Target sequence: MVKYNVVKIEYHDKNGKKIKFDCQDVELFDNTPEYTGYWSAERVTYKDFRLTEKNRSQFIFYTDQHIRLEGRGAVQSNGQNGYSIIGEGELVRK

Starting binder sequence: DMANVMMLEMVIEYATPDEQYNYSLDFRRMAARGELSPRAIRLLRELDRLVRASEAAEEAAANQ

The target was a MORN repeat variant from Salipaludibacillus aurantiacus, and the binder was a 64-residue helical miniprotein. The site comprised target strand residues, including F29, W39, S40, E42, R56, Q76, N78, S84 and I86, and loop residues, including N31 and Y35 to Y38. Helix 2 of the binder lay mainly against the strands, while helix 3 reached target Y35, Y38 and R56.

All structures and binding outcomes were computed from models of the complex, and none was measured. Each candidate was compared with its parent, the best design up to that point.

## Candidate 1

Substituting R to E at position 29 and A to Q at position 32 greatly reduced predicted binding. In the parent, binder R29 formed a salt bridge with target E42, hydrogen-bonded to N78 and S84, and packed against I86. Binder A32 sat against target W39 and S40. The candidate had no reliable pose. Charge repulsion at position 29 and crowding at 32 were both plausible causes.

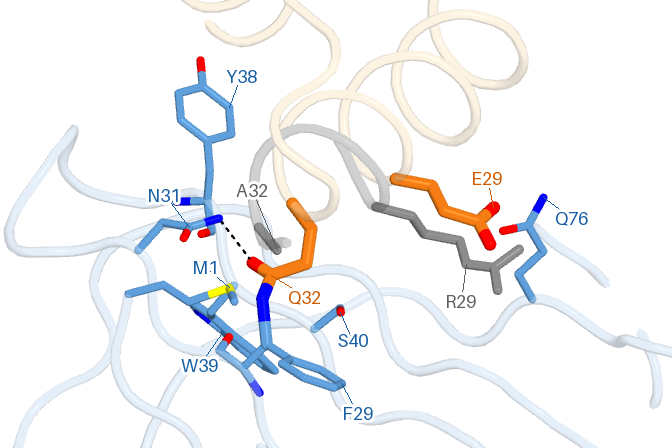
R to E at position 29 and A to Q at position 32 near target W39, S40 and Q76, with old side chains gray, new ones orange and target residues blue. The close-ups each come from a single predicted structure, whose polar contacts are dashed; a bond that most other predictions lack is treated as absent in the text.

## Candidate 2

Predicted binding was reduced by R to V at position 29 with L to I at position 44. Binder V29 still touched target I86 but, being short and nonpolar, lost the salt bridge and hydrogen bonds. Binder I44 met target Y38 as leucine had, and binder L25 gained contact with target Q76. The lost polar contacts were the likelier cause.

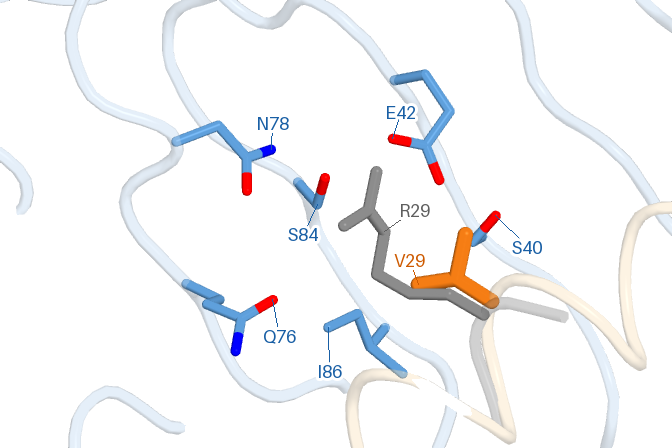
R to V at position 29, with target E42, N78, S84 and I86.

## Candidate 3

R to E at position 29, paired with L to K at position 44, sharply reduced predicted binding. No dependable pose emerged. The substitutions would put a negative charge beside target E42 and replace hydrophobic packing on target Y38 with a charged side chain. Either could have been costly.

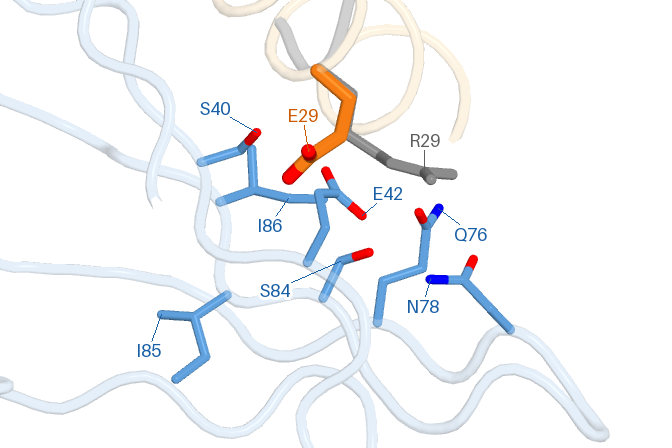
R to E at position 29, overlaid on the parent's pose near target E42, N78 and S84.

## Candidate 4

With A to F at position 32 alone, predicted binding was greatly reduced. The model could not place the binder with confidence. Alanine had fitted against target W39 and S40, where an aromatic ring probably lacked room.

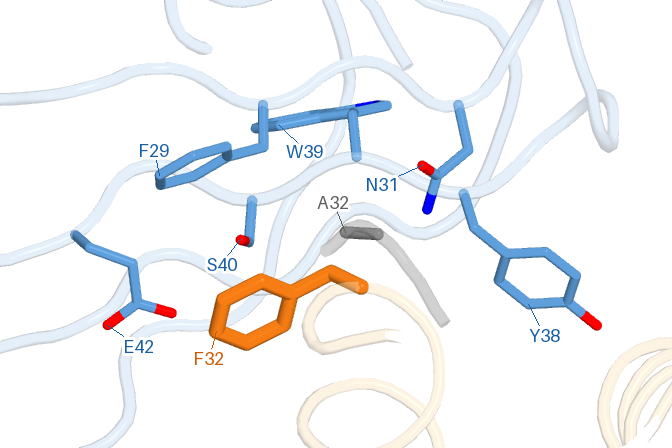
A to F at position 32, with target F29, Y38, W39 and S40.

## Candidate 5

Combining L to H at position 44 and R to F at position 52 reduced predicted binding and left the pose uncertain. Binder L44 had packed against target Y38, whereas binder R52 only grazed target E88. Histidine may have been too polar or rigid to replace leucine, but its effect was not isolated.

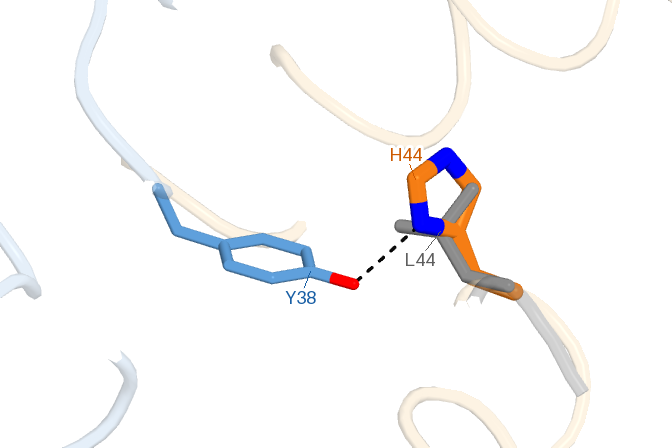
L to H at position 44, beside target Y38.

## Candidate 6

Predicted binding was essentially unchanged by N to M at position 22. Neither residue held a stable contact with the target. Binder E55 and E58 gained salt bridges to target K54 without evident benefit, and the parent was retained.

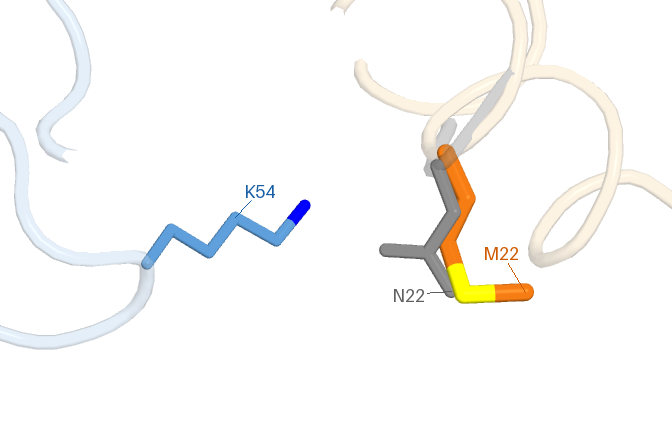
N to M at position 22, with target K54.

## Candidate 7

A to V at position 32 and R to E at position 52 together reduced predicted binding. Binder V32 added target F29 and Y38 to alanine's contacts with W39 and S40, but binder R33 lost its packing on F29. Binder E52 made no lasting contact. Even a modestly larger residue at 32 may have crowded the site, although the charge reversal near target E88 could also have contributed.

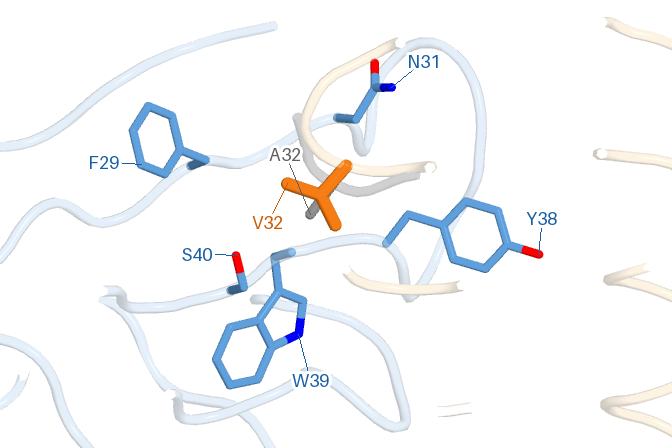
A to V at position 32, among target F29, Y38, W39 and S40.

## Candidate 8

The candidate carrying I to L at position 41 and L to F at position 44 showed reduced predicted binding. In the parent, both binder residues packed against target Y38, and I41 also met Y35. The new pose was unreliable. Both replacements were hydrophobic, which suggested that shape mattered around these tyrosines.

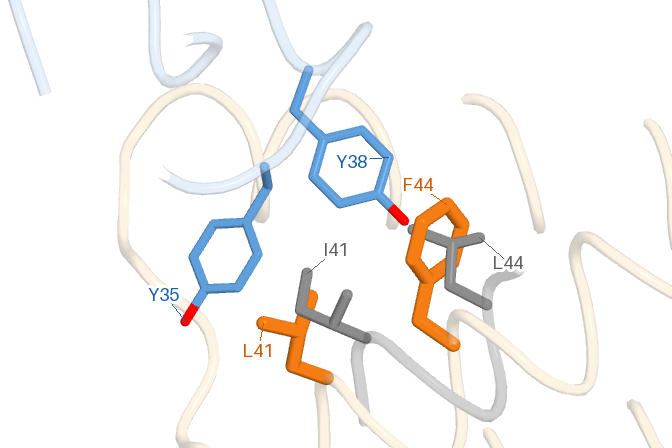
I to L at position 41 and L to F at position 44, with target Y35 and Y38.

## Candidate 9

P to E at position 38 together with D to E at position 48 improved predicted binding. Binder position 38 only brushed target Y35 before and after. At position 48, aspartate had scarcely reached target Y38, whereas glutamate packed against it and formed a hydrogen bond. The extra methylene probably brought the carboxylate within reach of the tyrosine hydroxyl. This candidate became the parent.

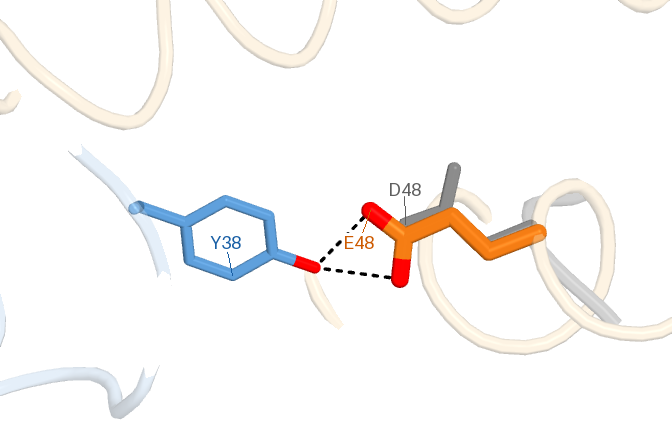
D to E at position 48, beside target Y38.

## Candidate 10

Predicted binding was improved by I to L at position 12 with R to H at position 28. Position 12, in helix 1, made no stable target contact with either residue. Binder H28 kept arginine's hydrogen bonds to the backbone of target G37 and G87 and its packing on Y38. It added a hydrogen bond to the W39 backbone and packing on I86. The compact polar ring appeared to suit this pocket, though it was not tested alone. Both substitutions were carried forward.

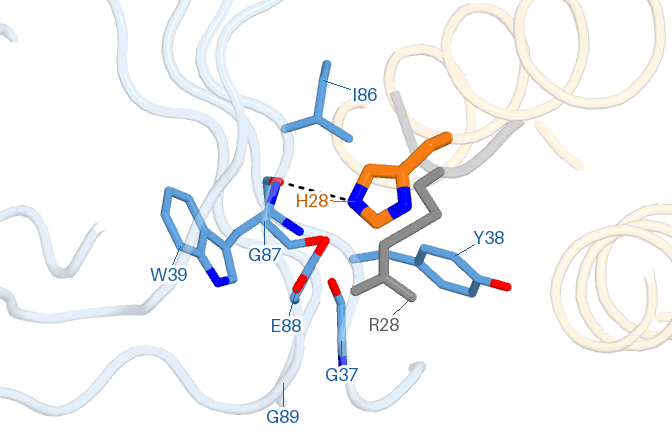
R to H at position 28, with target G37, Y38, W39, I86 and G87.

## Candidate 11

N to D at position 22 left predicted binding about unchanged. Like asparagine, aspartate made no persistent target contact, so its charge had no evident partner. The substitution was not kept.

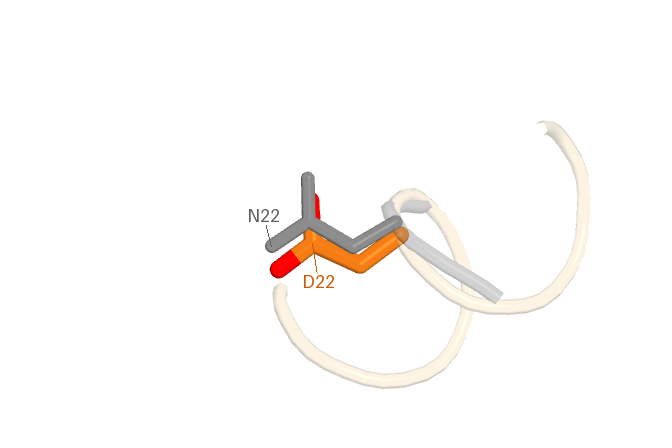
N to D at position 22, with no target residue near enough to draw.

## Candidate 12

A large reduction in predicted binding followed E to F at position 48. The candidate lacked a credible pose. Phenylalanine could not supply glutamate's hydrogen bond to target Y38, and its bulk may have been a further obstacle.

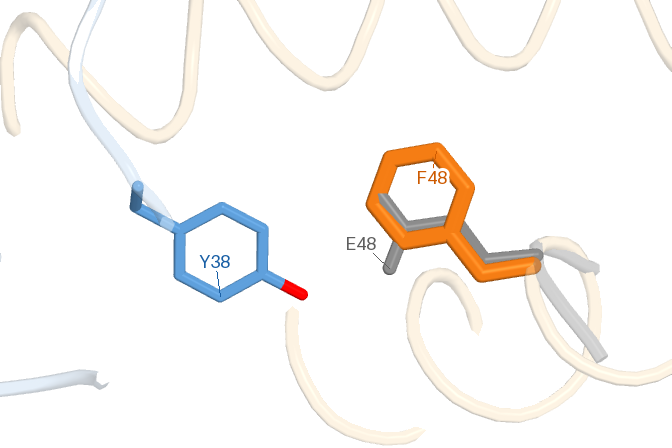
E to F at position 48, beside target Y38.

## Candidate 13

After E to A at position 38, predicted binding was effectively unchanged, and the parent was retained. Both residues made only glancing contact with target Y35. This pointed to binder E48 as the useful glutamate in candidate 9, although removing the proline might also have helped.

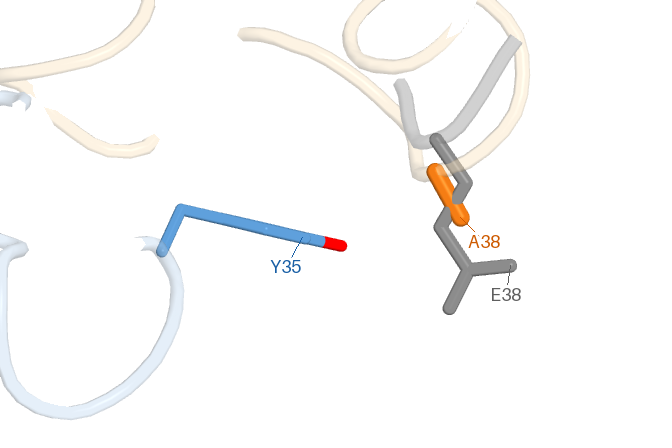
E to A at position 38, near target Y35.

## Candidate 14

L to I at position 25 with R to L at position 33 strongly reduced predicted binding. Binder I25 kept contact with target I86 but exchanged Q76 for E88, while binder L33 still packed against target F29. Binder H28 lost its hydrogen bonds to the backbone of target G37 and G87. The β-branched isoleucine may have shifted helix 2, but the two substitutions were not separated.

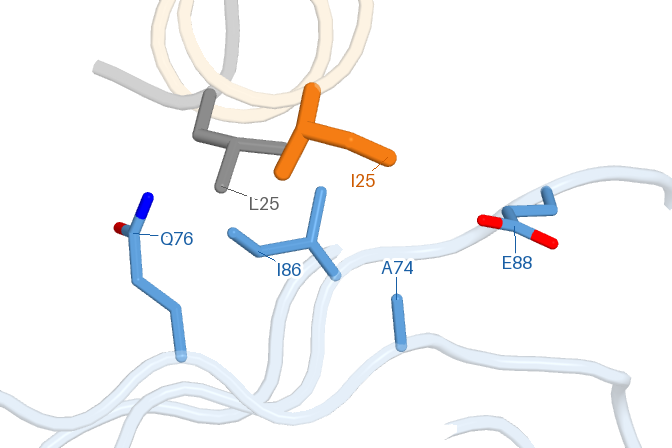
L to I at position 25, with target Q76, I86 and E88.

## Candidate 15

Substituting R to Y at position 45 reduced predicted binding. In the parent, binder R45 packed against target Y38 and hydrogen-bonded to the backbone of T36. Tyrosine preserved only the packing, suggesting that arginine's long, flexible reach to the loop backbone was valuable.

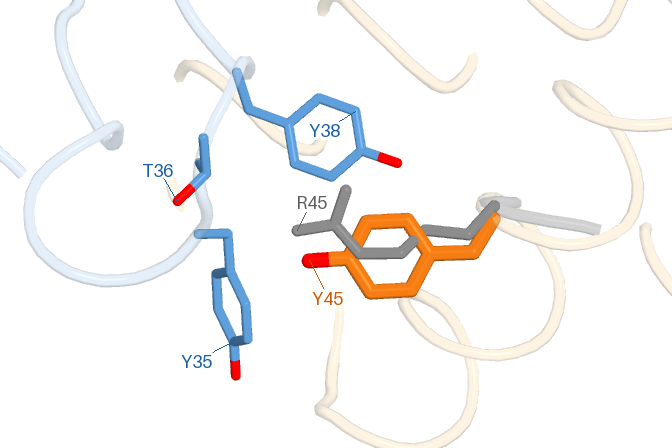
R to Y at position 45, with target Y35, T36 and Y38.

## Candidate 16

Predicted binding was greatly reduced by E to V at position 48. Valine made no sustained contact with the target, and binder R45 also lost its contacts with target T36 and Y38. Taken with aspartate and phenylalanine, this implied that the position needed both length and a polar tip. Binder E48 may also have helped orient R45, one helical turn away.

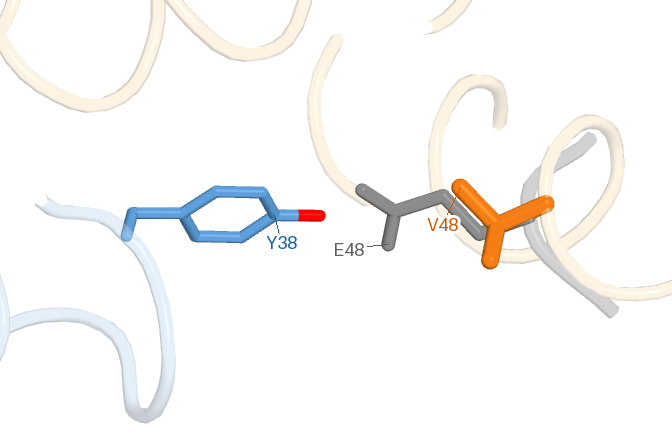
E to V at position 48, near target Y38.

## Candidate 17

L to G at position 25 improved predicted binding. Leucine had packed against target Q76 and I86, which glycine scarcely touched. Binder Y21, however, gained a hydrogen bond to target E53 and packing on E53 and Q76, while binder R29 lost its hydrogen bond to target S84. Removing the side chain probably let helix 2 settle differently, enough to offset glycine's usual cost in a helix. This candidate became the parent.

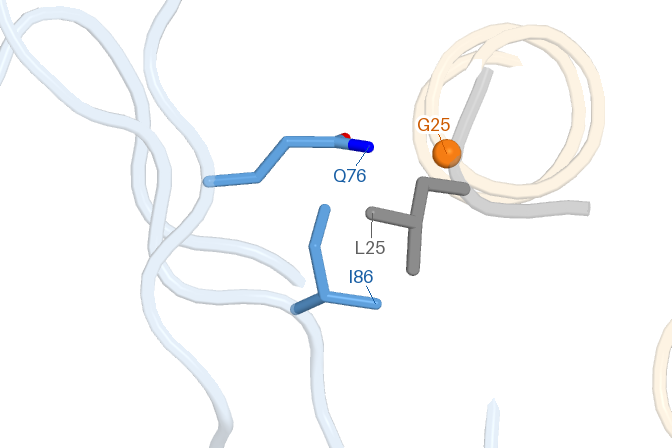
L to G at position 25, with target Q76 and I86.

## Candidate 18

With N to D at position 22 and S to A at position 24, predicted binding remained about unchanged. Position 22 only grazed target Q76, and position 24 had no regular target contact, before or after. Binder Y21 lost its packing on target E53 at no clear cost. Neither substitution was kept.

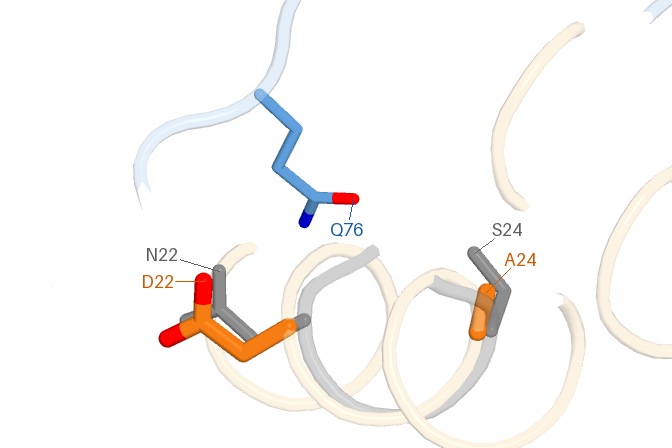
N to D at position 22 and S to A at position 24, near target Q76.

## Candidate 19

R to S at position 33 combined with E to F at position 48 greatly reduced predicted binding, and no trustworthy pose was obtained. Serine was probably too short to replace arginine's packing on target F29. However, phenylalanine at 48 had caused a large reduction by itself, so serine's share was unknown.

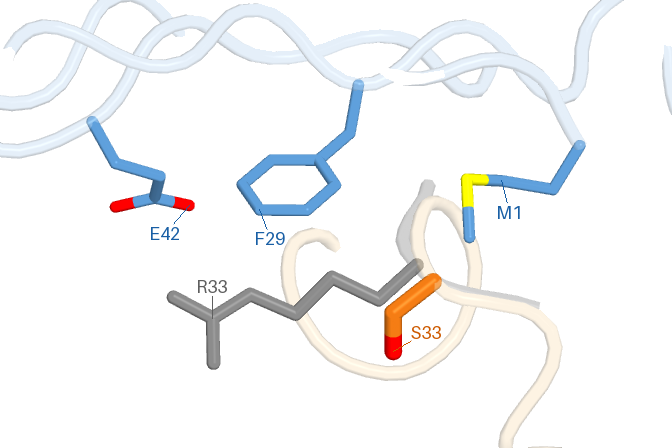
R to S at position 33, overlaid on the parent's pose near target M1, F29 and E42.

## Final design and requirements of the site

Candidate 17 was the best design overall, with a confidently modelled interface and predicted binding greatly improved over the start. It carried I to L at position 12, L to G at 25, R to H at 28, P to E at 38 and D to E at 48.

Final binder sequence: DMANVMMLEMVLEYATPDEQYNYSGDFHRMAARGELSERAIRLLRELERLVRASEAAEEAAANQ

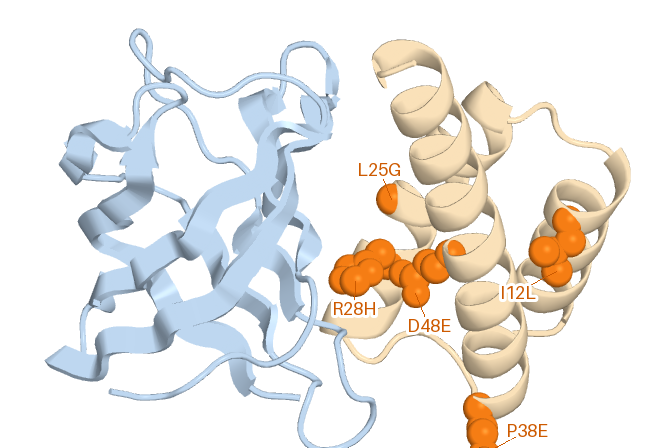
The final complex, with the target pale blue, the binder pale orange and side chains that differ from the start as orange spheres.

On helix 2, the predictions favored histidine at 28 to hydrogen-bond with the target backbone at G37, W39 and G87, and arginine at 29 to pair with target E42 and N78. They favored small residues nearby: alanine at 32 against target W39 and S40, and glycine at 25, which accompanied new contacts from binder Y21 to target E53 and Q76. Binder A31 bonded through its backbone to target N31, and binder R33 packed on target F29.

On helix 3, the favored arrangement surrounded target Y38 with aliphatic I41 and L44 and long, polar R45 and E48, while binder E55 paired with target R56. Positions 22, 24 and 38 tolerated the replacements tried against their parents with little effect. The predictions argued most clearly against bulk at 32, tyrosine at 45 and nonpolar residues at 48. Evidence from paired substitutions also discouraged losing the positive charge at 29 or altering the packing at 41 and 44.